# Side chains at the interface of a minibinder and a DUF3859 protein

The surface this binder covers is made of a helix near the target's C-terminus, together with neighbouring loops and strands, and it mixes aromatic, aliphatic and charged side chains. The target is a DUF3859 domain-containing protein from Alteromonadales, and the binder is a helical minibinder of 93 residues. All structures and binding effects here are computed, not measured, and may be mistaken.

Target sequence: MSKLRMFFEISSYGIYENWDEKSKSLPKIKTFTTNIPTQLEIEFGFILKAKKSKGKRLDWTIFHPDVPDESGETMPPFQGVVYVRNNDWEFYLGDTVWAPIHDKIGDWRMVIACDGKVIAQKTFSLLVEHGDSEIQFWKKEAIRAVLNH

Starting binder sequence: MSLYEELKKNPDLSFDEIVALGLEFLKRLEKEPEITAEETQVVYLLKEYFKELIEKGLVKNEPIVKEALRYIKRLQKRIFKEEREKRERLRQQ

Structure prediction before any mutation:
């Protein structure tokens, strides 16, 4: 058995409880899924378990849909670096859906690399959500304006 | 009372009256110390709706629509900054 080597695994993935912004603890898993309803404030991602890798640099990337910046240009993938803090360590990589909802719909690929190799990845499908009555009301008003022209 | 609830109670409002209610909503929002995600979504929807109304010539008082769009622009700049800061904070473990 190769239990003496550096080891990485995804311990949970999907929809998490909303983050307490003052907490240092990991978010708690609610639902194991890669199919995410695109609802405001929904928290999604995965937790990586890192074994026997203290001090290793992990490069993370989130490939998002065509989400615009302030100027309307598509933002580059979100990127960052973390260092493994101990030999039995857990790390949350995720995101929260923010307004406007429509530009968050699509595939979100979350990737962690170590020493130039992908050690974990997950793709989440953020799906069109039906039944938000206020959003649907405003869409109907926009249609009414077009039809009355 | 939300803008949506006000509009549901008054189904016969003119486009000009809807813009006036939207402008009052936007003015209240600008004074709020925090803007909710749902309110932010409404701001984006109002932008598209008001642009359509002006483009189609459906309102009599175009200056009030343009005023509302200026409020939306200021609110969106604030919203973008606040959402960016929140996301950066959540990513710092």
């Amino acid at each position: 058995m190769s239990k003496l080597r550096m080891f990485f695994e995804i311990s949970s993935y999907g929809i998490y409880e909303n983050w307490d912004e003052k907490s240092k603890s990991l978010p708690k898993i609610k639902t194991f899924t890669t199919n995410i309803p695109t609802q405001l404030e929904i928290e999604f991602g995965f937790i990586l378990k890192a074994k026997k890798s203290k001090g290793k640099r992990l490069d993370w990337t989130i490939f998002h849909p065509d989400v615009p910046d302030e100027s309307g240009e598509t933002m580059p993938p979100f990127q960052g670096v973390v260092y493994v803090r101990n030999n039995d360590w857990e790390f949350y990589l995720g995101d929260t859906v923010w307004a406007p909802i429509h530009d968050k719909i699509g595939d979100w690929r979350m990737v962690i690399a170590c020493d130039g190799k992908v050690i974990a990845q997950k793709t989440f499908s953020l799906l069109v959500e039906h039944g938000d009555s206020e959003i649907q009301f405003w869409k109907k008003e926009a249609i009414r304006a077009v039809l009355n022209h | 009372m939300s803008l949506y609830e006000e509009l549901k109670k008054n189904p016969d409002l003119s486009f000009d009256e809807i813009v006036a209610l939207g402008l009052e909503f936007l003015k209240r929002l600008e004074k709020e110390p925090e803007i909710t995600a749902e309110e932010t979504q409404v701001v984006y929807l109002l932008k598209e709706y008001f642009k359509e109304l002006i483009e189609k010539g459906l309102v009599k008082n175009e200056p009030i629509v343009k005023e509302a769009l200026r409020y939306i622009k200021r609110l969106q700049k604030r919203i973008f900054k606040e959402e960016r800061e929140k996301r950066e904070r959540l990513r710092q473990q």

Each candidate makes one substitution in the running best, which at first is the starting binder, and is compared with it.

1. If L53W is made, would you expect a stronger or weaker binder? Weaker, by prediction. A bulky indole replaces leucine in binder helix 3. Neither this candidate nor the starting binder can be placed reliably on the target, so no contacts explain the result.

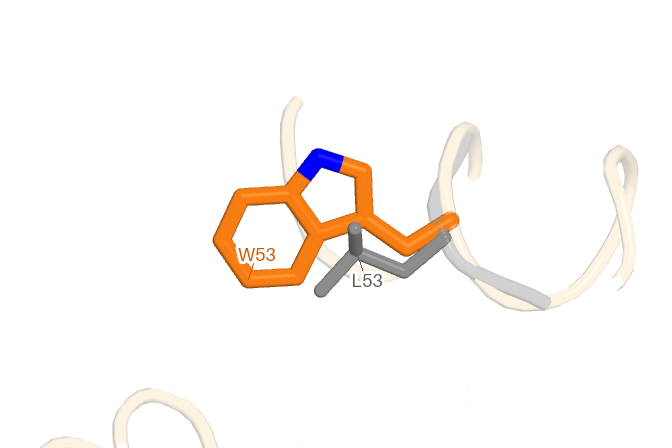
L53W, with the old binder laid onto the new pose, the old side chain gray and the new one orange; target residues, blue in the close-ups, are too distant to appear here. Only one of the repeated predictions is pictured each time, with dashes for its possible hydrogen bonds; the discussion ignores those that don't recur across predictions.

2. Does F80R make this a better binder in the prediction? No, a worse one. An aromatic ring in binder helix 4 gives way to a flexible, positively charged side chain. The binder's placement remains uncertain, and so does the cause.

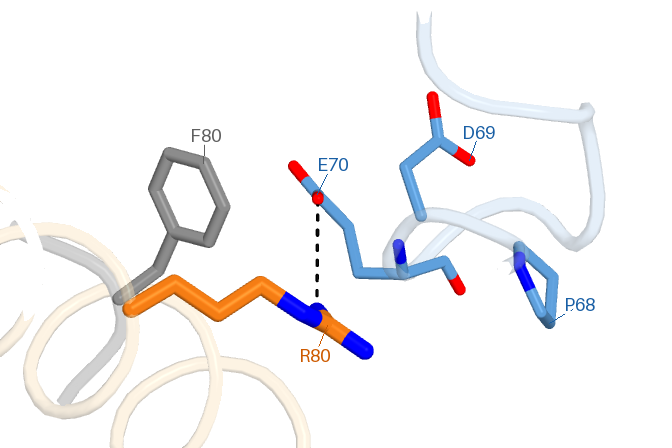
F80R, with the old binder laid onto the new pose, beside target Pro68, Asp69 and Glu70.

3. Does Y4K weaken or strengthen the modelled grip on the target? It weakens it. Binder helix 1 loses a ring and gains a positive charge, but again there is no dependable pose to interpret.

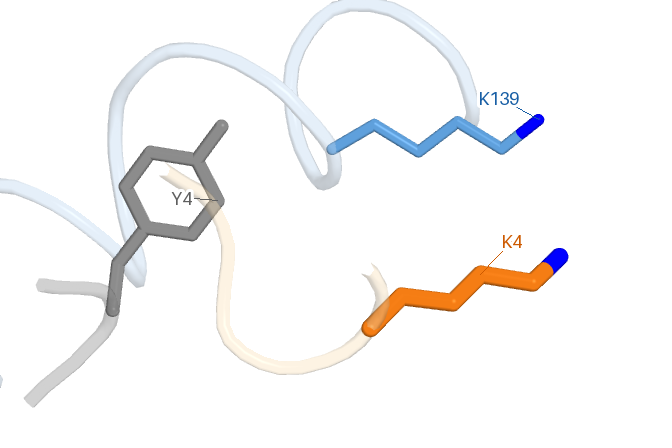
Y4K, with the old binder laid onto the new pose, near target Lys139.

4. If we swap in V42T, is the binder expected to hold on any differently? Yes, it is predicted to hold on far better. The binder now takes a well-defined pose, in which Thr42 of helix 3 hydrogen-bonds to target Glu134. Threonine has nearly valine's shape, with a hydroxyl in place of a methyl, which probably suits the neighbouring carboxylate. This candidate becomes the running best.

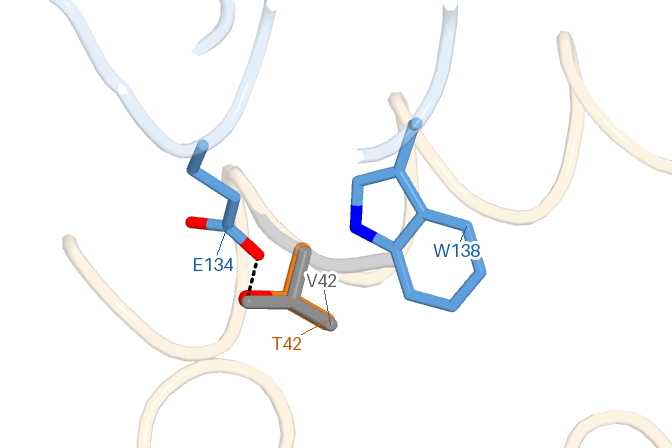
V42T with target Glu134 and Trp138.

5. Is it true that F80K leaves predicted binding unaffected? No, it drops. Binder Phe80 rests against target loop residues Asp69 and Glu70, whereas lysine reaches only Glu70. Binder Arg84 gains a salt bridge to Glu70, but that does not compensate. As arginine also does worse at position 80, a broad ring seems more useful here than positive charge, despite the loop's acidity.

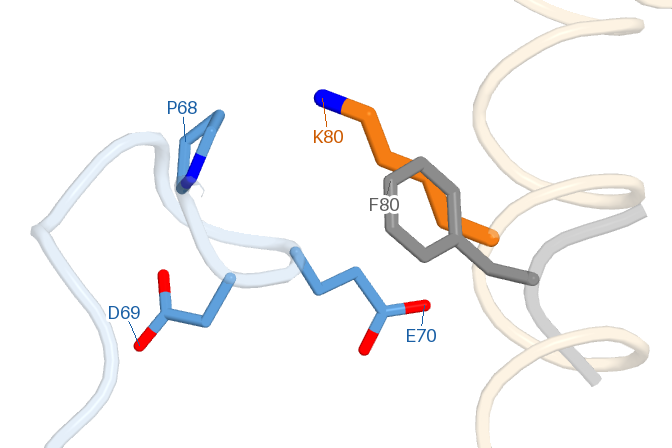
F80K with target Pro68, Asp69 and Glu70.

6. Is modelled binding lost with I18Y? Yes, it declines sharply. Ile18, in binder helix 2, lies against target Trp138, and tyrosine extends the contact to Glu141 and Ala145. Binder Phe15 gains target His149, but binder Lys56 and Leu58 lose target Val146 and Ala145, respectively. The rigid ring may shift how the target helix sits.

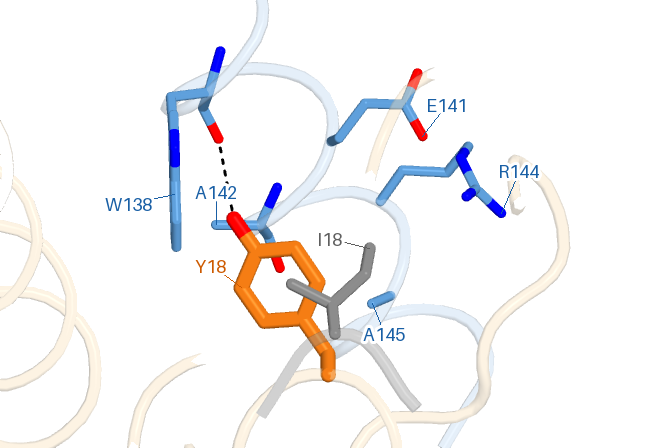
I18Y with target Trp138, Glu141, Ala142, Arg144 and Ala145.

7. With L45E in place, would you call the predicted result stronger or weaker? Weaker. Leu45, in binder helix 3, nestles against target Glu134, Ile135 and Trp138, while glutamate keeps only Trp138. A carboxylate is probably costly beside nonpolar side chains and another acid.

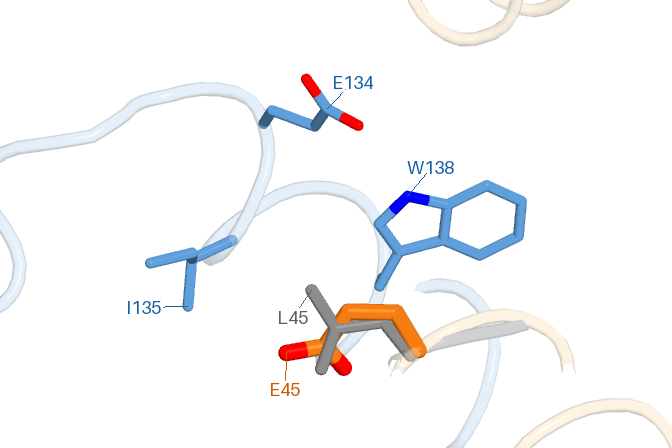
L45E with target Glu134, Ile135 and Trp138.

8. Does Y4L improve computed binding? No, it makes it worse. Binder Tyr4 hydrogen-bonds to target Ser133 and covers Ser133, Glu134 and Phe137. Leucine still meets Glu134 and Phe137 but loses Ser133 entirely. Together with the lysine result, this suggests that the site favors tyrosine's combination of ring and hydroxyl.

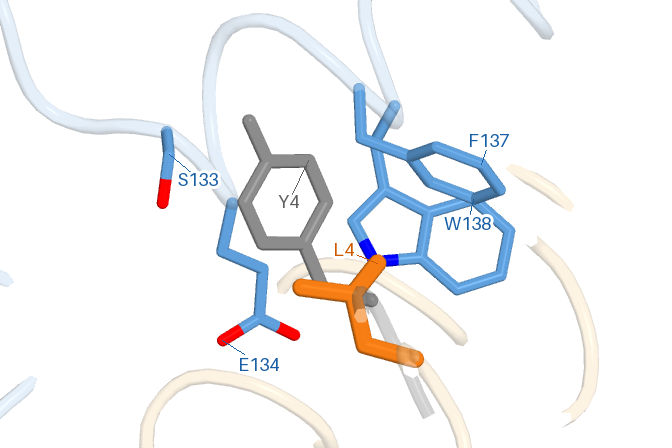
Y4L with target Ser133, Glu134, Phe137 and Trp138.

9. Does L3A loosen or tighten the predicted grip? It loosens it greatly. Leu3, in binder helix 1, only grazes target Trp138, yet with alanine the binder has no reliable placement. So slight a contact does not explain the loss; leucine may instead support the binder's own fold.

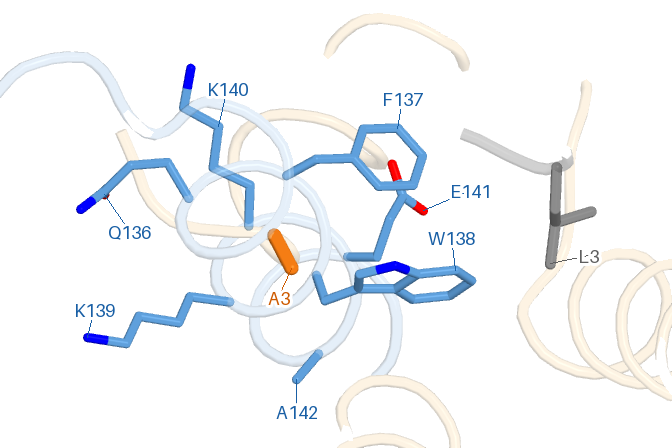
L3A, laid onto the earlier design's pose, with target residues Gln136 through Ala142.

10. If we swap in T42H, does the modelled hold change? Yes, the binder loses much of it. Like binder Thr42, histidine hydrogen-bonds to target Glu134, and it also presses against that residue. However, binder Leu45 loses target Glu134 and binder Lys56 loses target Val146, suggesting that the larger ring disturbs the wider fit.

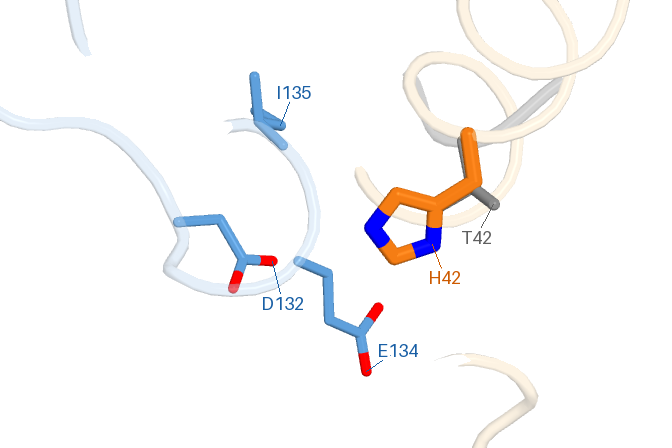
T42H with target Asp132, Glu134 and Ile135.

11. Is it true that I18R leaves predicted binding unaffected? Yes, essentially. Binder position 18 trades its contact with target Trp138 for a salt bridge to Glu141, but arginine also comes close to the like charge of target Arg144. Binder Phe15 loses target Ala145 as well. Gains and losses appear to cancel, and the running best keeps Ile18.

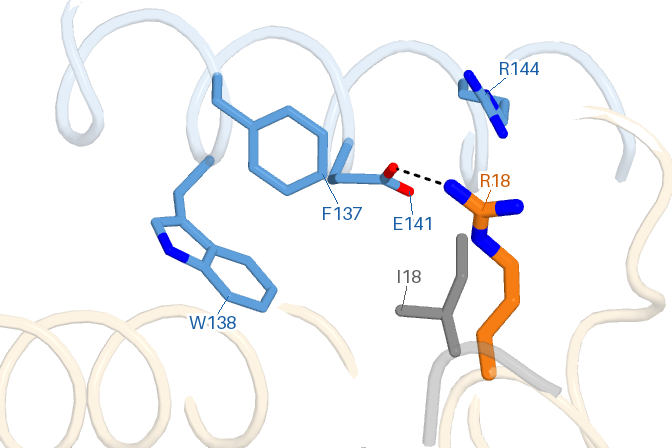
I18R with target Phe137, Trp138, Glu141 and Arg144.

12. Is computed binding lost with L58A? No, it is roughly preserved. Leu58, in a binder loop, touches target Ala145, Val146 and His149. Alanine gives up only Ala145, which binder Leu53 picks up, perhaps making up for the shorter side chain. The substitution is not carried forward.

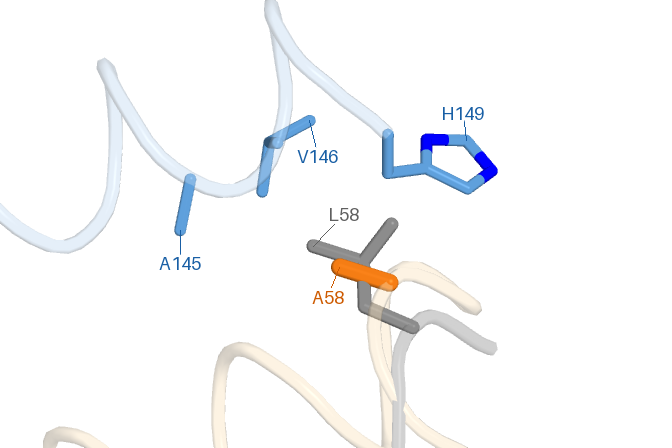
L58A with target Ala145, Val146 and His149.

13. If E38K is made, would you expect a stronger or weaker binder? Stronger, by prediction. Glu38, in binder helix 3, merely brushes target Leu40. Lysine forms salt bridges with target Asp132 and Glu134 and lies along Glu134. Matching this acidic patch with a positive charge apparently outweighs the lost contact between binder Tyr44 and target Ala99. E38K joins V42T in the running best.

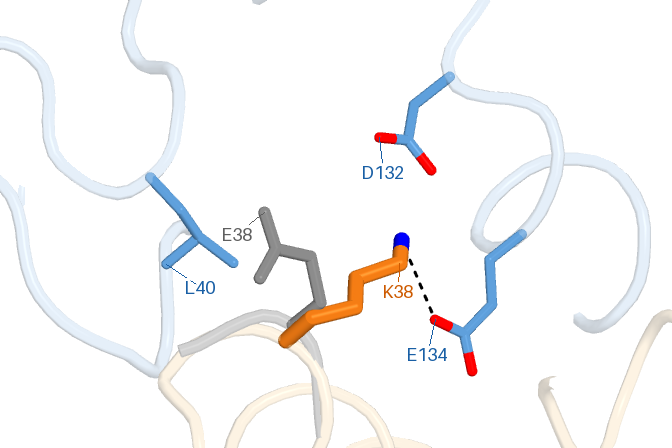
E38K with target Leu40, Asp132 and Glu134.

14. Does L3E make a better binder in the prediction? No, a far worse one. Binder Leu3 has only a glancing contact with target Trp138, but glutamate, like alanine, leaves the pose unresolved. Both results fit a structural need for a sizeable nonpolar side chain, though the interface contacts cannot establish this.

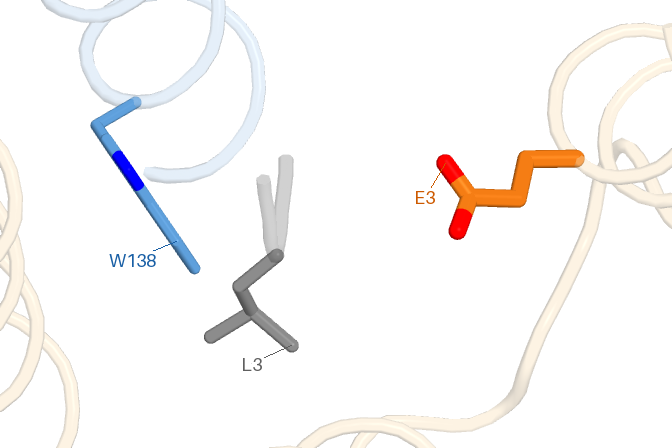
L3E, laid onto the earlier design's pose, with target Trp138.

15. Would T42N weaken or strengthen the expected grip? It weakens it markedly. Asparagine keeps the hydrogen bond to target Glu134 but lacks the packing that binder Thr42 now adds there. As with histidine, binder Leu45 and Lys56 lose target Glu134 and Val146, respectively. New contacts from binder Tyr49 to target Ala142, and from binder Gln93 to the backbone of target Glu21, do not compensate. Threonine's shape seems to matter alongside its hydrogen bond.

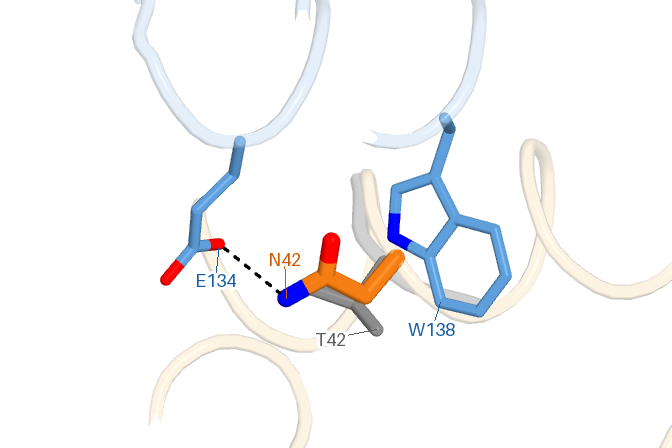
T42N with target Glu134 and Trp138.

16. If we swap in Y44E, does the binder hold on any differently? Yes, its predicted hold is far weaker. Both side chains, in binder helix 3, touch target Pro100. Elsewhere, binder Gln41 gives up its packing and backbone hydrogen bond with target Ile101 and meets Ile135, while the backbone of binder Leu13 loses its hydrogen bond to target Arg144. An aromatic ring against proline may help set the binder's position.

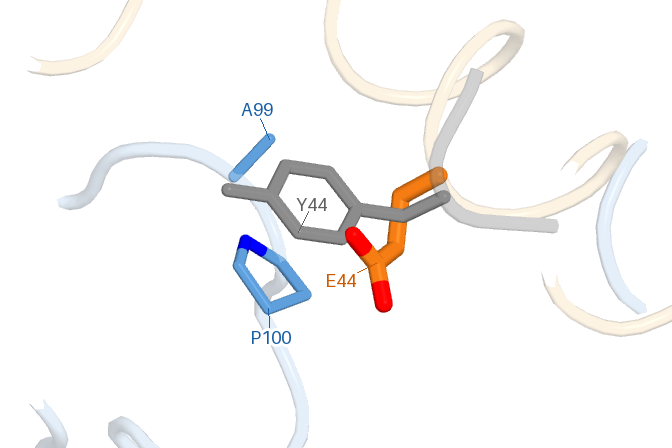
Y44E with target Ala99 and Pro100.

17. Is it true that L45H leaves modelled binding unchanged? No, it falls steeply. Binder Leu45 now contacts target Glu134 and Trp138, and histidine adds Ile135. Binder Tyr44 regains target Ala99 and binder Gln93 bonds to the backbone of target Glu21, but binder Leu13 loses its hydrogen bond to target Arg144. As with glutamate, the likely cost is a polar group in a largely nonpolar site.

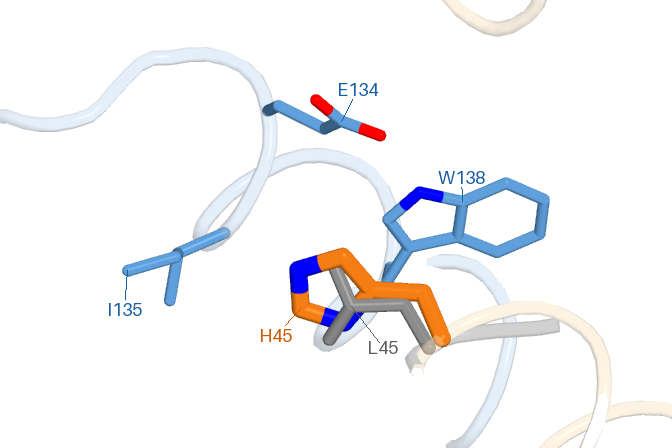
L45H with target Glu134, Ile135 and Trp138.

18. Is predicted binding lost with Y49N? Yes, it declines greatly. Tyr49, in binder helix 3, lies against target Trp138 and Glu141 and hydrogen-bonds to Glu141. Asparagine scarcely reaches Trp138 and Ala142, and binder Phe15 and Lys56 lose target Asn148 and His149, respectively. The short amide probably cannot replace either the ring's surface or the hydroxyl's reach.

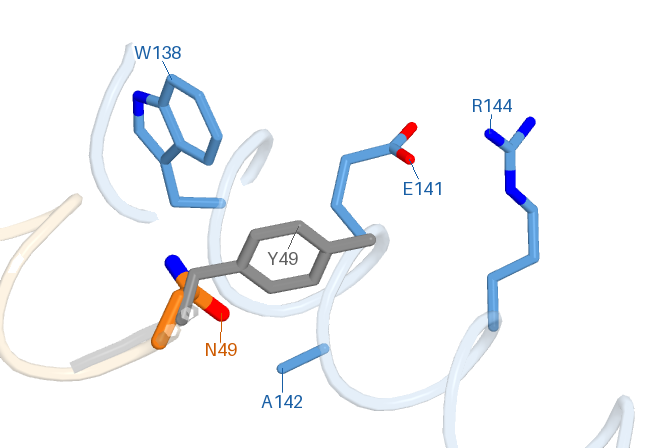
Y49N with target Trp138, Glu141, Ala142 and Arg144.

The best design overall carries V42T and E38K. It has a confidently modelled interface and is predicted to bind far better than the starting binder.

Final binder sequence: MSLYEELKKNPDLSFDEIVALGLEFLKRLEKEPEITAKETQTVYLLKEYFKELIEKGLVKNEPIVKEALRYIKRLQKRIFKEEREKRERLRQQ

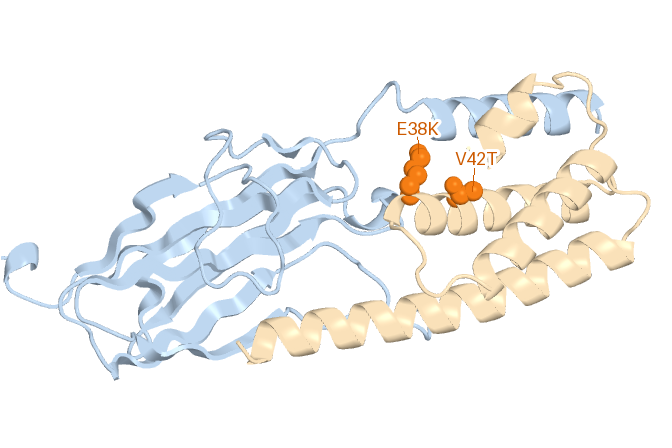
The whole final complex, with the target pale blue, the binder pale orange and the side chains changed by V42T and E38K as orange spheres.

Against this target, the predictions favor a binder that complements the acidic patch at Asp132 and Glu134. That calls for a positive side chain at binder position 38 and a compact hydroxyl-bearing one at 42, where threonine far outranks valine, histidine and asparagine.

Along the target helix, they favor nonpolar binder Leu45 against target Trp138, and tyrosines at binder positions 4 and 49, which combine packing with hydrogen bonds to target Ser133 and Glu141. Against the target loops, they favor aromatic rings, with binder Tyr44 on target Pro100 and binder Phe80 on target Asp69 and Glu70. Binder Leu3 is worth keeping despite its slight contact, while position 58 tolerates alanine and position 18 tolerates arginine.

The predictions argue against tyrosine at binder position 18, polar side chains at 45, and replacing the rings at 4, 44, 49 and 80. Added contacts alone are a poor guide, since they can come with a worse fit across the rest of the interface.